# Side-chain edits in a minibinder against a WHG domain-containing protein

The target was a WHG domain-containing protein from Cyanophyceae.

Target sequence: MMQFQLQPDDPQSASVIEESQNFFKVVLDSQDLTKTKLIDIMRMANAAIVGFITLEQSGLLTLSRSTDESFEVMLDALFVGIEYIRTN

Starting minibinder sequence: SEEEEEARELGRRVLALILRARRRQAEFAIEEADKFEDEEEFKEAAFEAALDFFYELLDENGISEEEADSIVGGDDILSGFEAFFEILMAAQ

All structures and changes in binding described here were predicted by computation, and none was measured.

(1) The binder edits Arg12Tyr, Leu15Gln, Glu27Tyr and Ala91Arg sharply decreased predicted affinity, leaving the starting design as the running best. Binder Arg12 had formed a hydrogen bond with target Gln31 and a salt bridge with target Glu83; tyrosine gave up Gln31 and held Glu83 by a hydrogen bond instead. Binder Gln15 set a polar amide among target Phe24, Val27 and Phe79, a hydrophobic patch that probably suited leucine better.

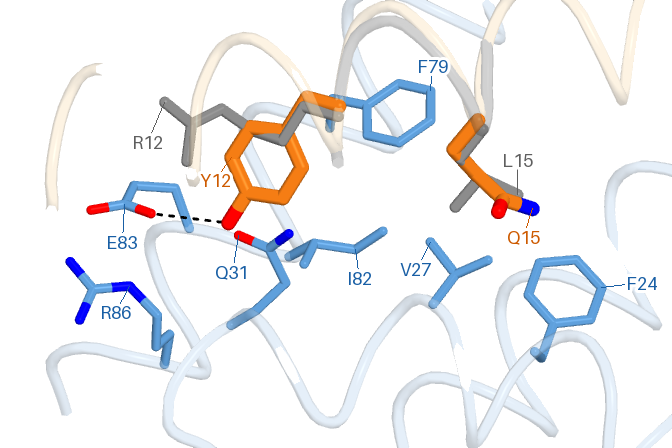
Arg12Tyr and Leu15Gln near target Phe24, Val27, Gln31, Phe79 and Glu83, with old side chains gray, new ones orange and target residues blue. These views use one predicted model apiece and draw its polar contacts as dashes; the description keeps to bonds found in a majority of the models.

(2) Gly11Lys, Arg20Asn and Asp34Leu were predicted to be severely damaging. The variant could not be placed reliably on the target, so only the old contacts offered clues. Binder Arg20 had paired with target Glu72 and lain against Leu75, roles that a short, neutral asparagine would struggle to fill. Lysine may also have crowded target Val27, Ser30 and Gln31, which binder Gly11 had grazed.

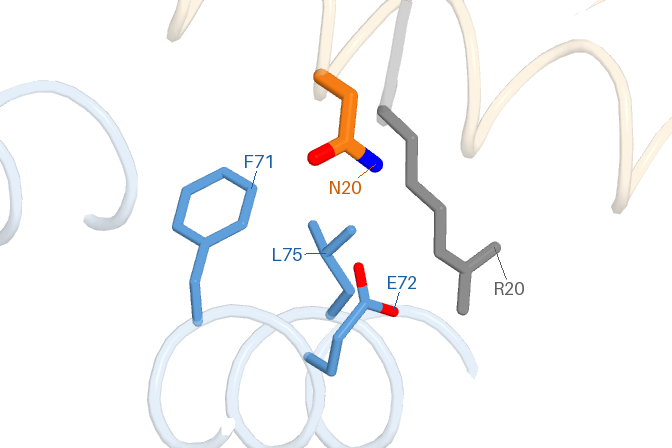
Arg20Asn beside target Phe71, Glu72 and Leu75.

(3) Together, Ala26Gln, Asp76Phe and Glu86Pro were expected to hurt binding greatly. In a binder loop, Phe76 stayed against target Val26 but lacked the aspartate's hydrogen bond to target Asn22. Proline, which has no backbone amide hydrogen, may have disturbed the binder's fourth helix, where Phe84 lost contact with target Ile53. Closer packing of binder Gln26 against target Ile53 and Gln57 evidently did not compensate.

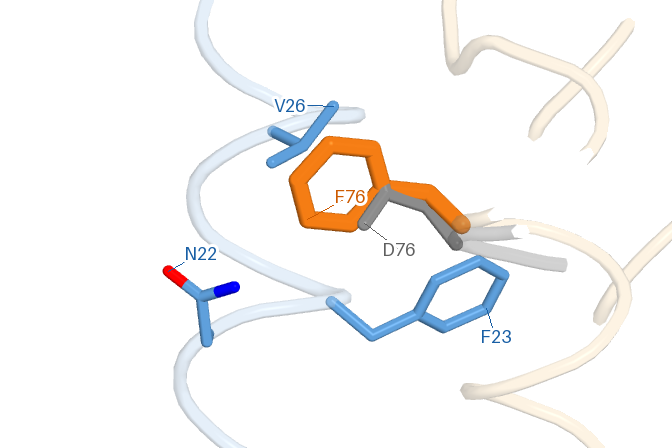
Asp76Phe with target Asn22, Phe23 and Val26.

(4) With Leu15Ala and Phe84Val, predicted affinity decreased. Binder Ala15 still met target Phe79 but no longer reached Val27, while binder Val84 lost the phenylalanine's contact with target Ile53 and only brushed Ser20. Both edits shrank hydrophobic side chains and probably left the interface less well filled, although their effects could not be separated.

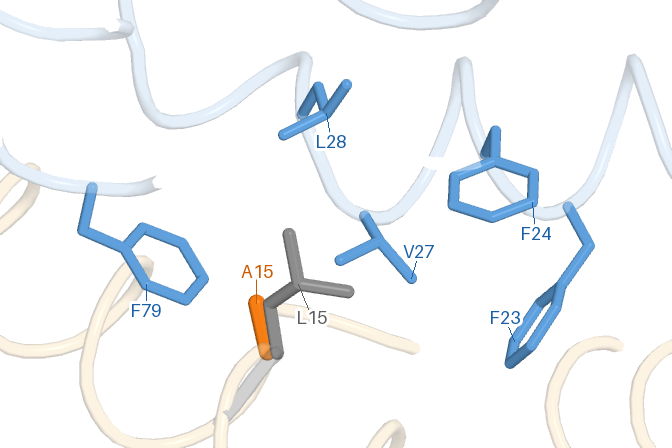
Leu15Ala among target Phe23, Phe24, Val27, Leu28 and Phe79.

(5) A variant carrying Arg8Pro, Ile18Ala and Ile71Met was predicted to be highly damaging. The backbone hydrogen bond between binder Arg8 and target Gln31 disappeared, and binder Arg12 also let go of that glutamine, perhaps because proline distorted the first helix. Binder positions 18 and 71 kept only faint contact with target Phe23 and Val27, respectively, which the isoleucines had covered.

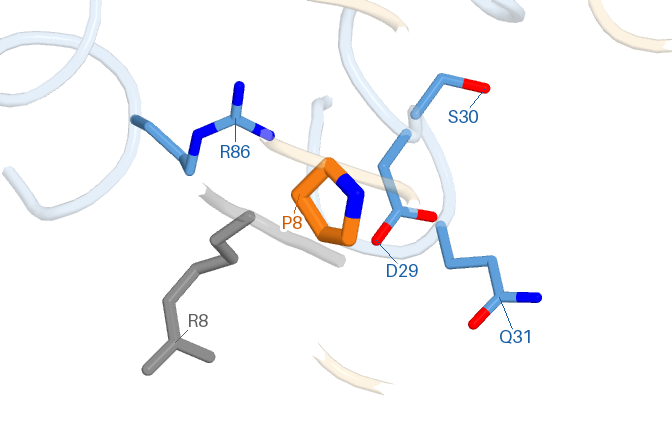
Arg8Pro near target Asp29, Ser30, Gln31 and Arg86.

(6) Ala7Arg and Glu27Ser increased predicted affinity, and both entered the running best. Whereas binder Ala7 had scarcely reached target Ser30, arginine rested against it and formed a salt bridge with target Asp29. Binder position 27 remained at the fringe of target Gln57. The new charge pair was the more visible explanation, though neither edit was tested alone.

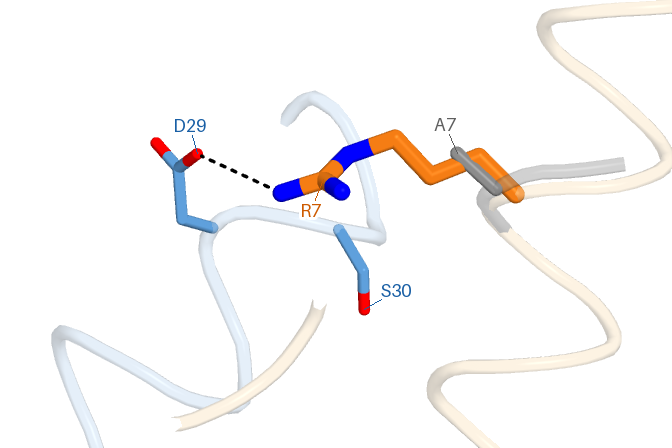
Ala7Arg beside target Asp29 and Ser30.

(7) Leu15Phe, Arg23Lys, Glu39Val and Lys43Tyr were predicted to be tolerated but brought no clear gain and were not kept. Binder Phe15 retained target Val27 and Phe79 while exchanging Phe23 for Phe24 and Leu28. Binder Lys23 preserved the salt bridges to target Glu56 and Asp68, though not the hydrogen bond to Thr67. Conserving hydrophobicity at one site and positive charge at the other plausibly kept the balance.

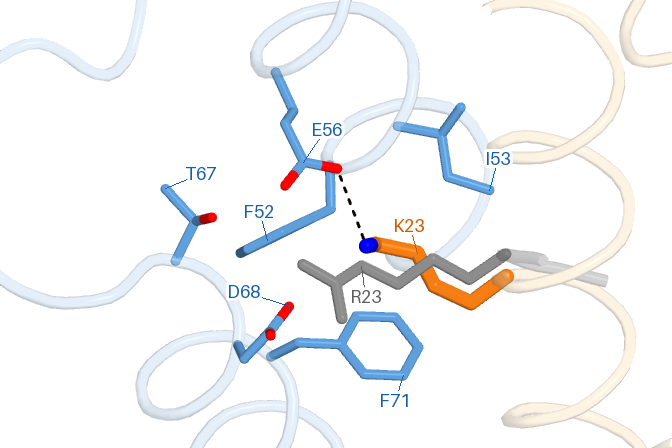
Arg23Lys with target Phe52, Ile53, Glu56, Thr67, Asp68 and Phe71.

(8) Combining Gly11Gln, Arg12Met, Ala16Val and Phe84Val caused a steep decrease in predicted affinity. No trustworthy arrangement of the complex emerged, leaving the cause uncertain. Methionine could not reproduce the polar links from binder Arg12 to target Gln31 and Glu83, and valine removed the ring that binder Phe84 had laid against target Ile49 and Ile53. Added bulk at binder positions 11 and 16 may also have obstructed close approach.

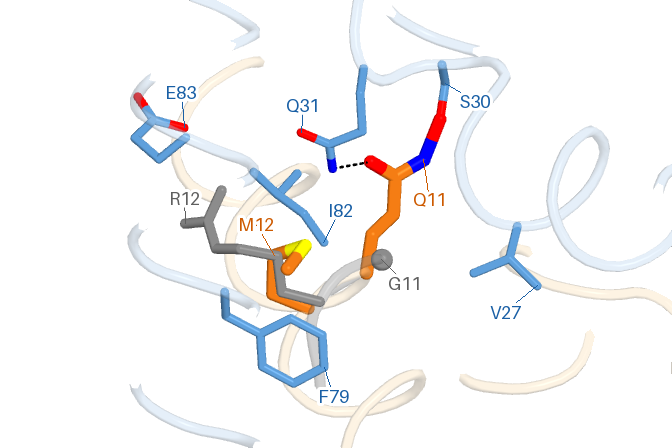
Arg12Met and Gly11Gln near target Val27, Ser30, Gln31, Phe79 and Glu83.

(9) Arg22Met, Val72Leu, Phe84Gln and Ala90Ser were expected to help, and this variant became the running best. Binder Gln84 traded hydrophobic contact with target Ile49 and Ile53 for hydrogen bonds to Ser20 and Asn46, while lying against Phe23 and Phe24. Its amide may have satisfied polar groups that neither phenylalanine nor valine could serve. Binder Met22 removed a charge near hydrophobic target residues, although it and Leu72 made lighter contact than their predecessors. No single edit could be credited.

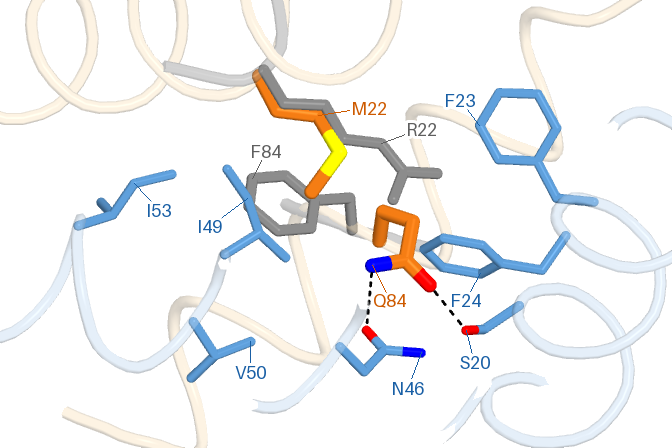
Phe84Gln and Arg22Met among target Ser20, Phe23, Phe24, Asn46, Ile49 and Ile53.

(10) After Arg12Ile and Gln25Met, predicted affinity was essentially unchanged, and the running best stood. Binder Ile12 lost the hydrogen bond to target Gln31 and the salt bridge to Glu83, but stayed against Gln31 and Phe79 and reached Ile82. Additional hydrophobic packing, including that of binder Leu15 and Leu19 with target Phe24, may have offset the polar losses. Binder position 25 had no lasting target contact in either form.

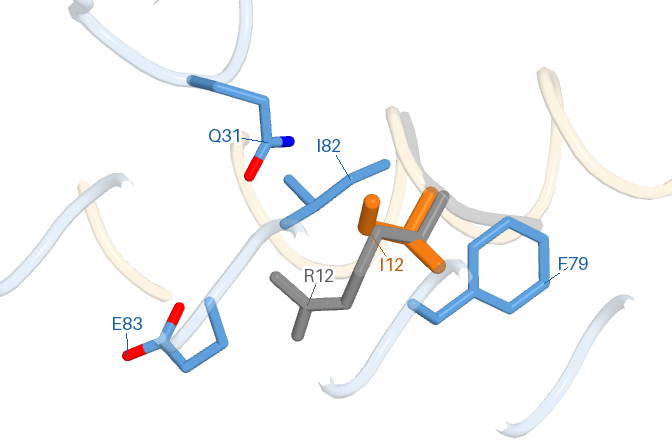
Arg12Ile beside target Gln31, Phe79, Ile82 and Glu83.

(11) The set Ile18Val, Arg20His, Glu86Lys and Ala91Gly was predicted to be strongly damaging. Binder His20 replaced the salt bridge to target Glu72 with a hydrogen bond, probably a poorer match for a carboxylate, and the shorter binder Val18 lost target Val27. Glycine may have loosened the binder's fourth helix, where Gln84 withdrew from target Phe23 and Phe24.

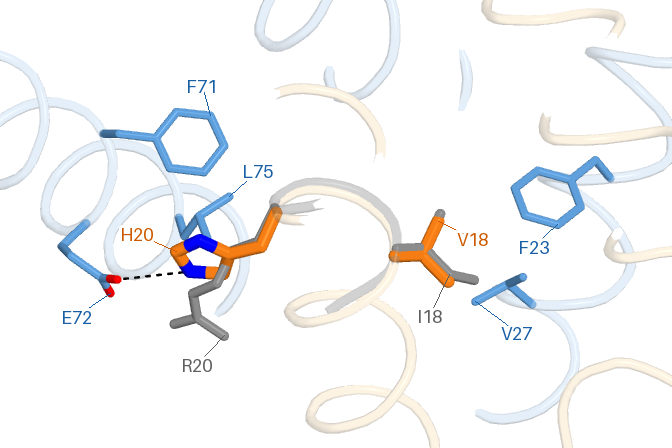
Arg20His and Ile18Val with target Phe23, Val27, Phe71, Glu72 and Leu75.

(12) Ile30Lys, Asp38Thr and Ala91Leu were predicted to be advantageous and were carried forward. Binder Lys30 kept the isoleucine's contact with target Gln57 and added a hydrogen bond to its backbone, as a long chain ending in a donor is well suited to do. Binder Arg23 also gained contact with target Phe52. Binder Thr38 and Leu91 merely skimmed target Met2 and Val50, respectively, but contributions from them could not be excluded.

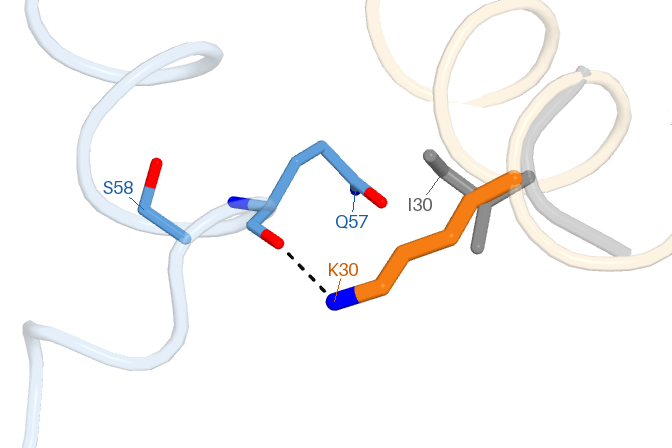
Ile30Lys near target Gln57 and Ser58.

(13) The pair Met22Ile and Phe81Leu was expected to hurt. In the running best, binder Met22 and Phe81 had both settled against target Phe23. Ile22 instead made marginal contact with target Phe24 and Ile53, and Leu81 had no consistent target partner. Uncovering the aromatic ring of target Phe23 was a likely cost.

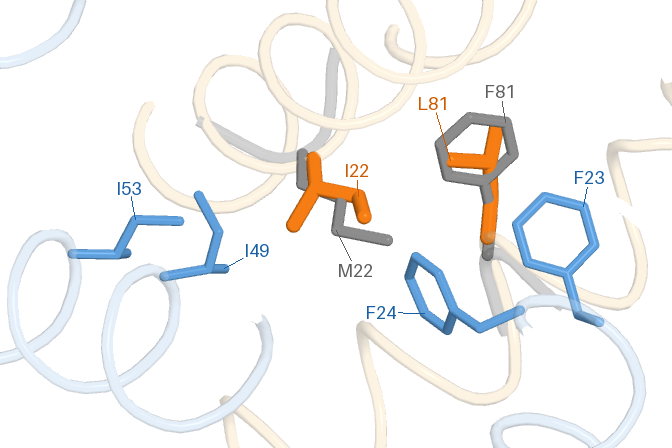
Met22Ile and Phe81Leu with target Phe23, Phe24, Ile49 and Ile53.

(14) When Arg8Trp, Arg12Val and Asp76Glu were introduced, predicted affinity decreased greatly. Binder Trp8 spread over target Leu28, Ser30, Leu33 and Ile82 and hydrogen-bonded to Glu83, but forfeited the salt bridge to Asp32 and the backbone hydrogen bond with Gln31. Binder Val12 retained only target Phe79, whereas isoleucine there had also kept Gln31. The broader packing apparently could not replace the arginines' interactions around target Gln31.

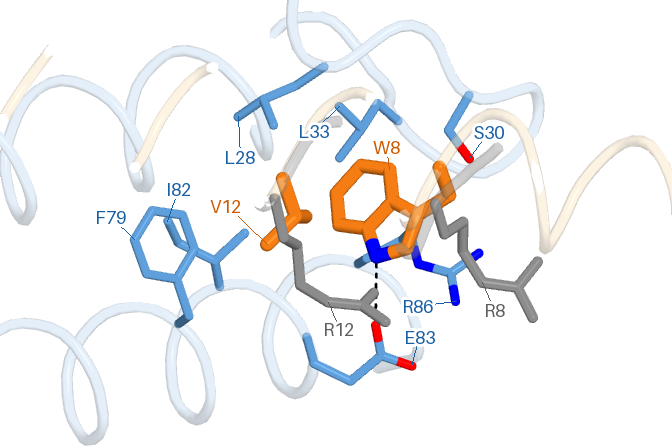
Arg8Trp and Arg12Val among target Leu28, Leu33, Phe79, Ile82, Glu83 and Arg86.

(15) Ala46Ser and Glu86Asp were expected to make little difference, and neither was retained. Binder position 46, in the second helix, did not steadily engage the target before or after. Binder Asp86 kept the glutamate's charge but eased away from target Val16, suggesting that this contact mattered little.

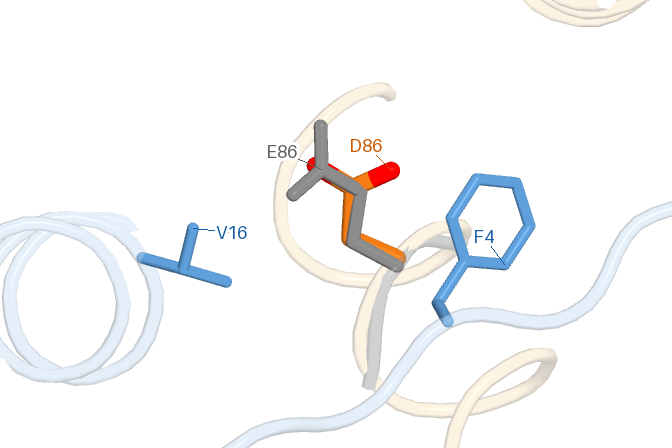
Glu86Asp beside target Phe4 and Val16.

(16) Arg12Ile, Phe81Leu and Glu86Asp jointly decreased predicted affinity. Binder Ile12 again exchanged a hydrogen bond to target Gln31 for contact with Ile82, binder Asp86 left target Val16, and binder Leu81 lost target Phe23. Because Arg12Ile and Glu86Asp had each appeared in a tolerated variant, suspicion fell on Phe81Leu, in agreement with variant 13, although it was never isolated.

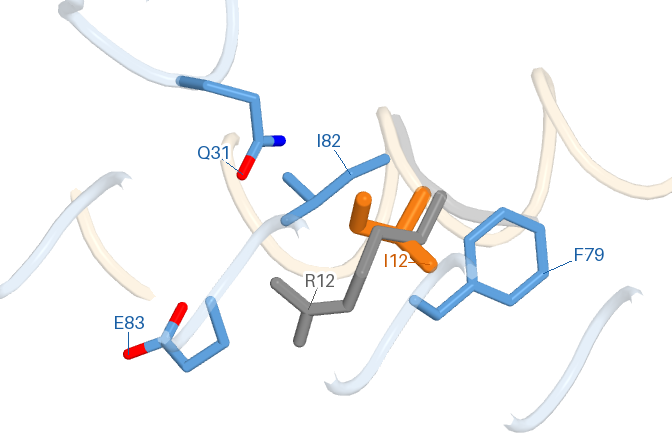
Arg12Ile with target Gln31, Phe79, Ile82 and Glu83.

(17) A variant with Phe36Asp, Lys43Arg and Ile71Leu was predicted to be damaging. Binder Arg43 met target Phe4 just as lysine had, but Leu71, in the binder's third helix, lost the isoleucine's packing against target Val27, hinting that shape mattered as well as hydrophobicity. Binder loop position 36 had no stable target contact, so any effect of the aspartate was presumably indirect.

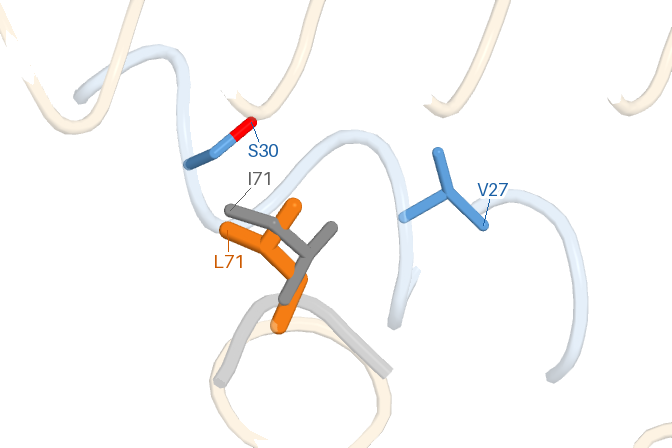
Ile71Leu near target Val27 and Ser30.

(18) Leu19Phe, Phe42Gln and Glu86Phe were expected to hurt binding severely. Binder Phe19 added target Phe24 and Leu78 to the leucine's partners, Ile49 and Leu75, and binder Phe86 added target Phe4 and Leu6. However, binder Gln42 lost target Met2, and binder Met22, Arg23 and Lys43 parted from target Phe23, Phe52 and Phe4, respectively. The larger rings may have gained their contacts by displacing neighbours.

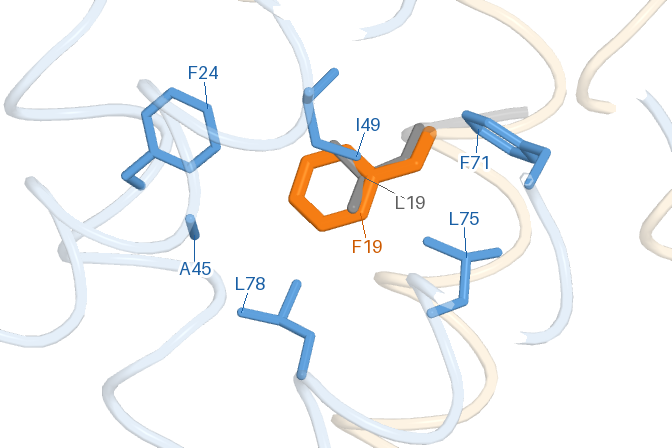
Leu19Phe among target Phe24, Ala45, Ile49, Phe71, Leu75 and Leu78.

The best design overall was variant 12, which had a confidently modelled interface and far higher predicted affinity than the start. It carried Ala7Arg, Arg22Met, Glu27Ser, Ile30Lys, Asp38Thr, Val72Leu, Phe84Gln, Ala90Ser and Ala91Leu.

Final sequence: SEEEEERRELGRRVLALILRAMRRQASFAKEEADKFETEEEFKEAAFEAALDFFYELLDENGISEEEADSILGGDDILSGFEAQFEILMSLQ

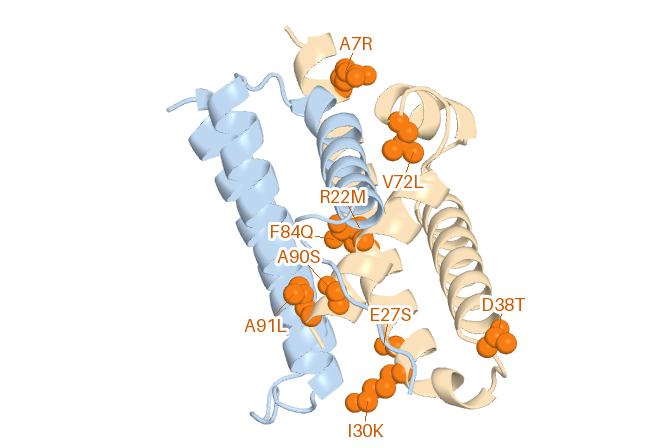
The final complex, with the target pale blue, the binder pale orange and side chains that differ from the start as orange spheres.

Taken together, the predictions favored a binder whose first helix offered a hydrophobic centre flanked by positive charges, although every preference was inferred from combined edits. At the centre, binder Leu15, Ala16, Ile18, Leu19 and Met22 covered target Phe23, Val27, Ile49, Leu75 and Phe79, with phenylalanine also acceptable at position 15. On the flanks, binder Arg7, Arg8 and Arg20 paired with target Asp29, Asp32 and Glu72, respectively, and arginine or lysine at position 23 bridged target Glu56 and Asp68. Binder position 12 accepted arginine or isoleucine, both spanning target Gln31 and Phe79, while binder Lys30 supplied a donor for the backbone of target Gln57.

Beyond that helix, the predictions favored binder Ile71 against target Val27, binder Phe81 against target Phe23, and a glutamine at binder position 84 to hydrogen-bond with target Ser20 and Asn46. They disfavored variants that put proline in the contacting helices, removed the positive charge at binder position 8 or 20, made position 15 small or polar, shortened position 18, or enlarged position 11 or 19.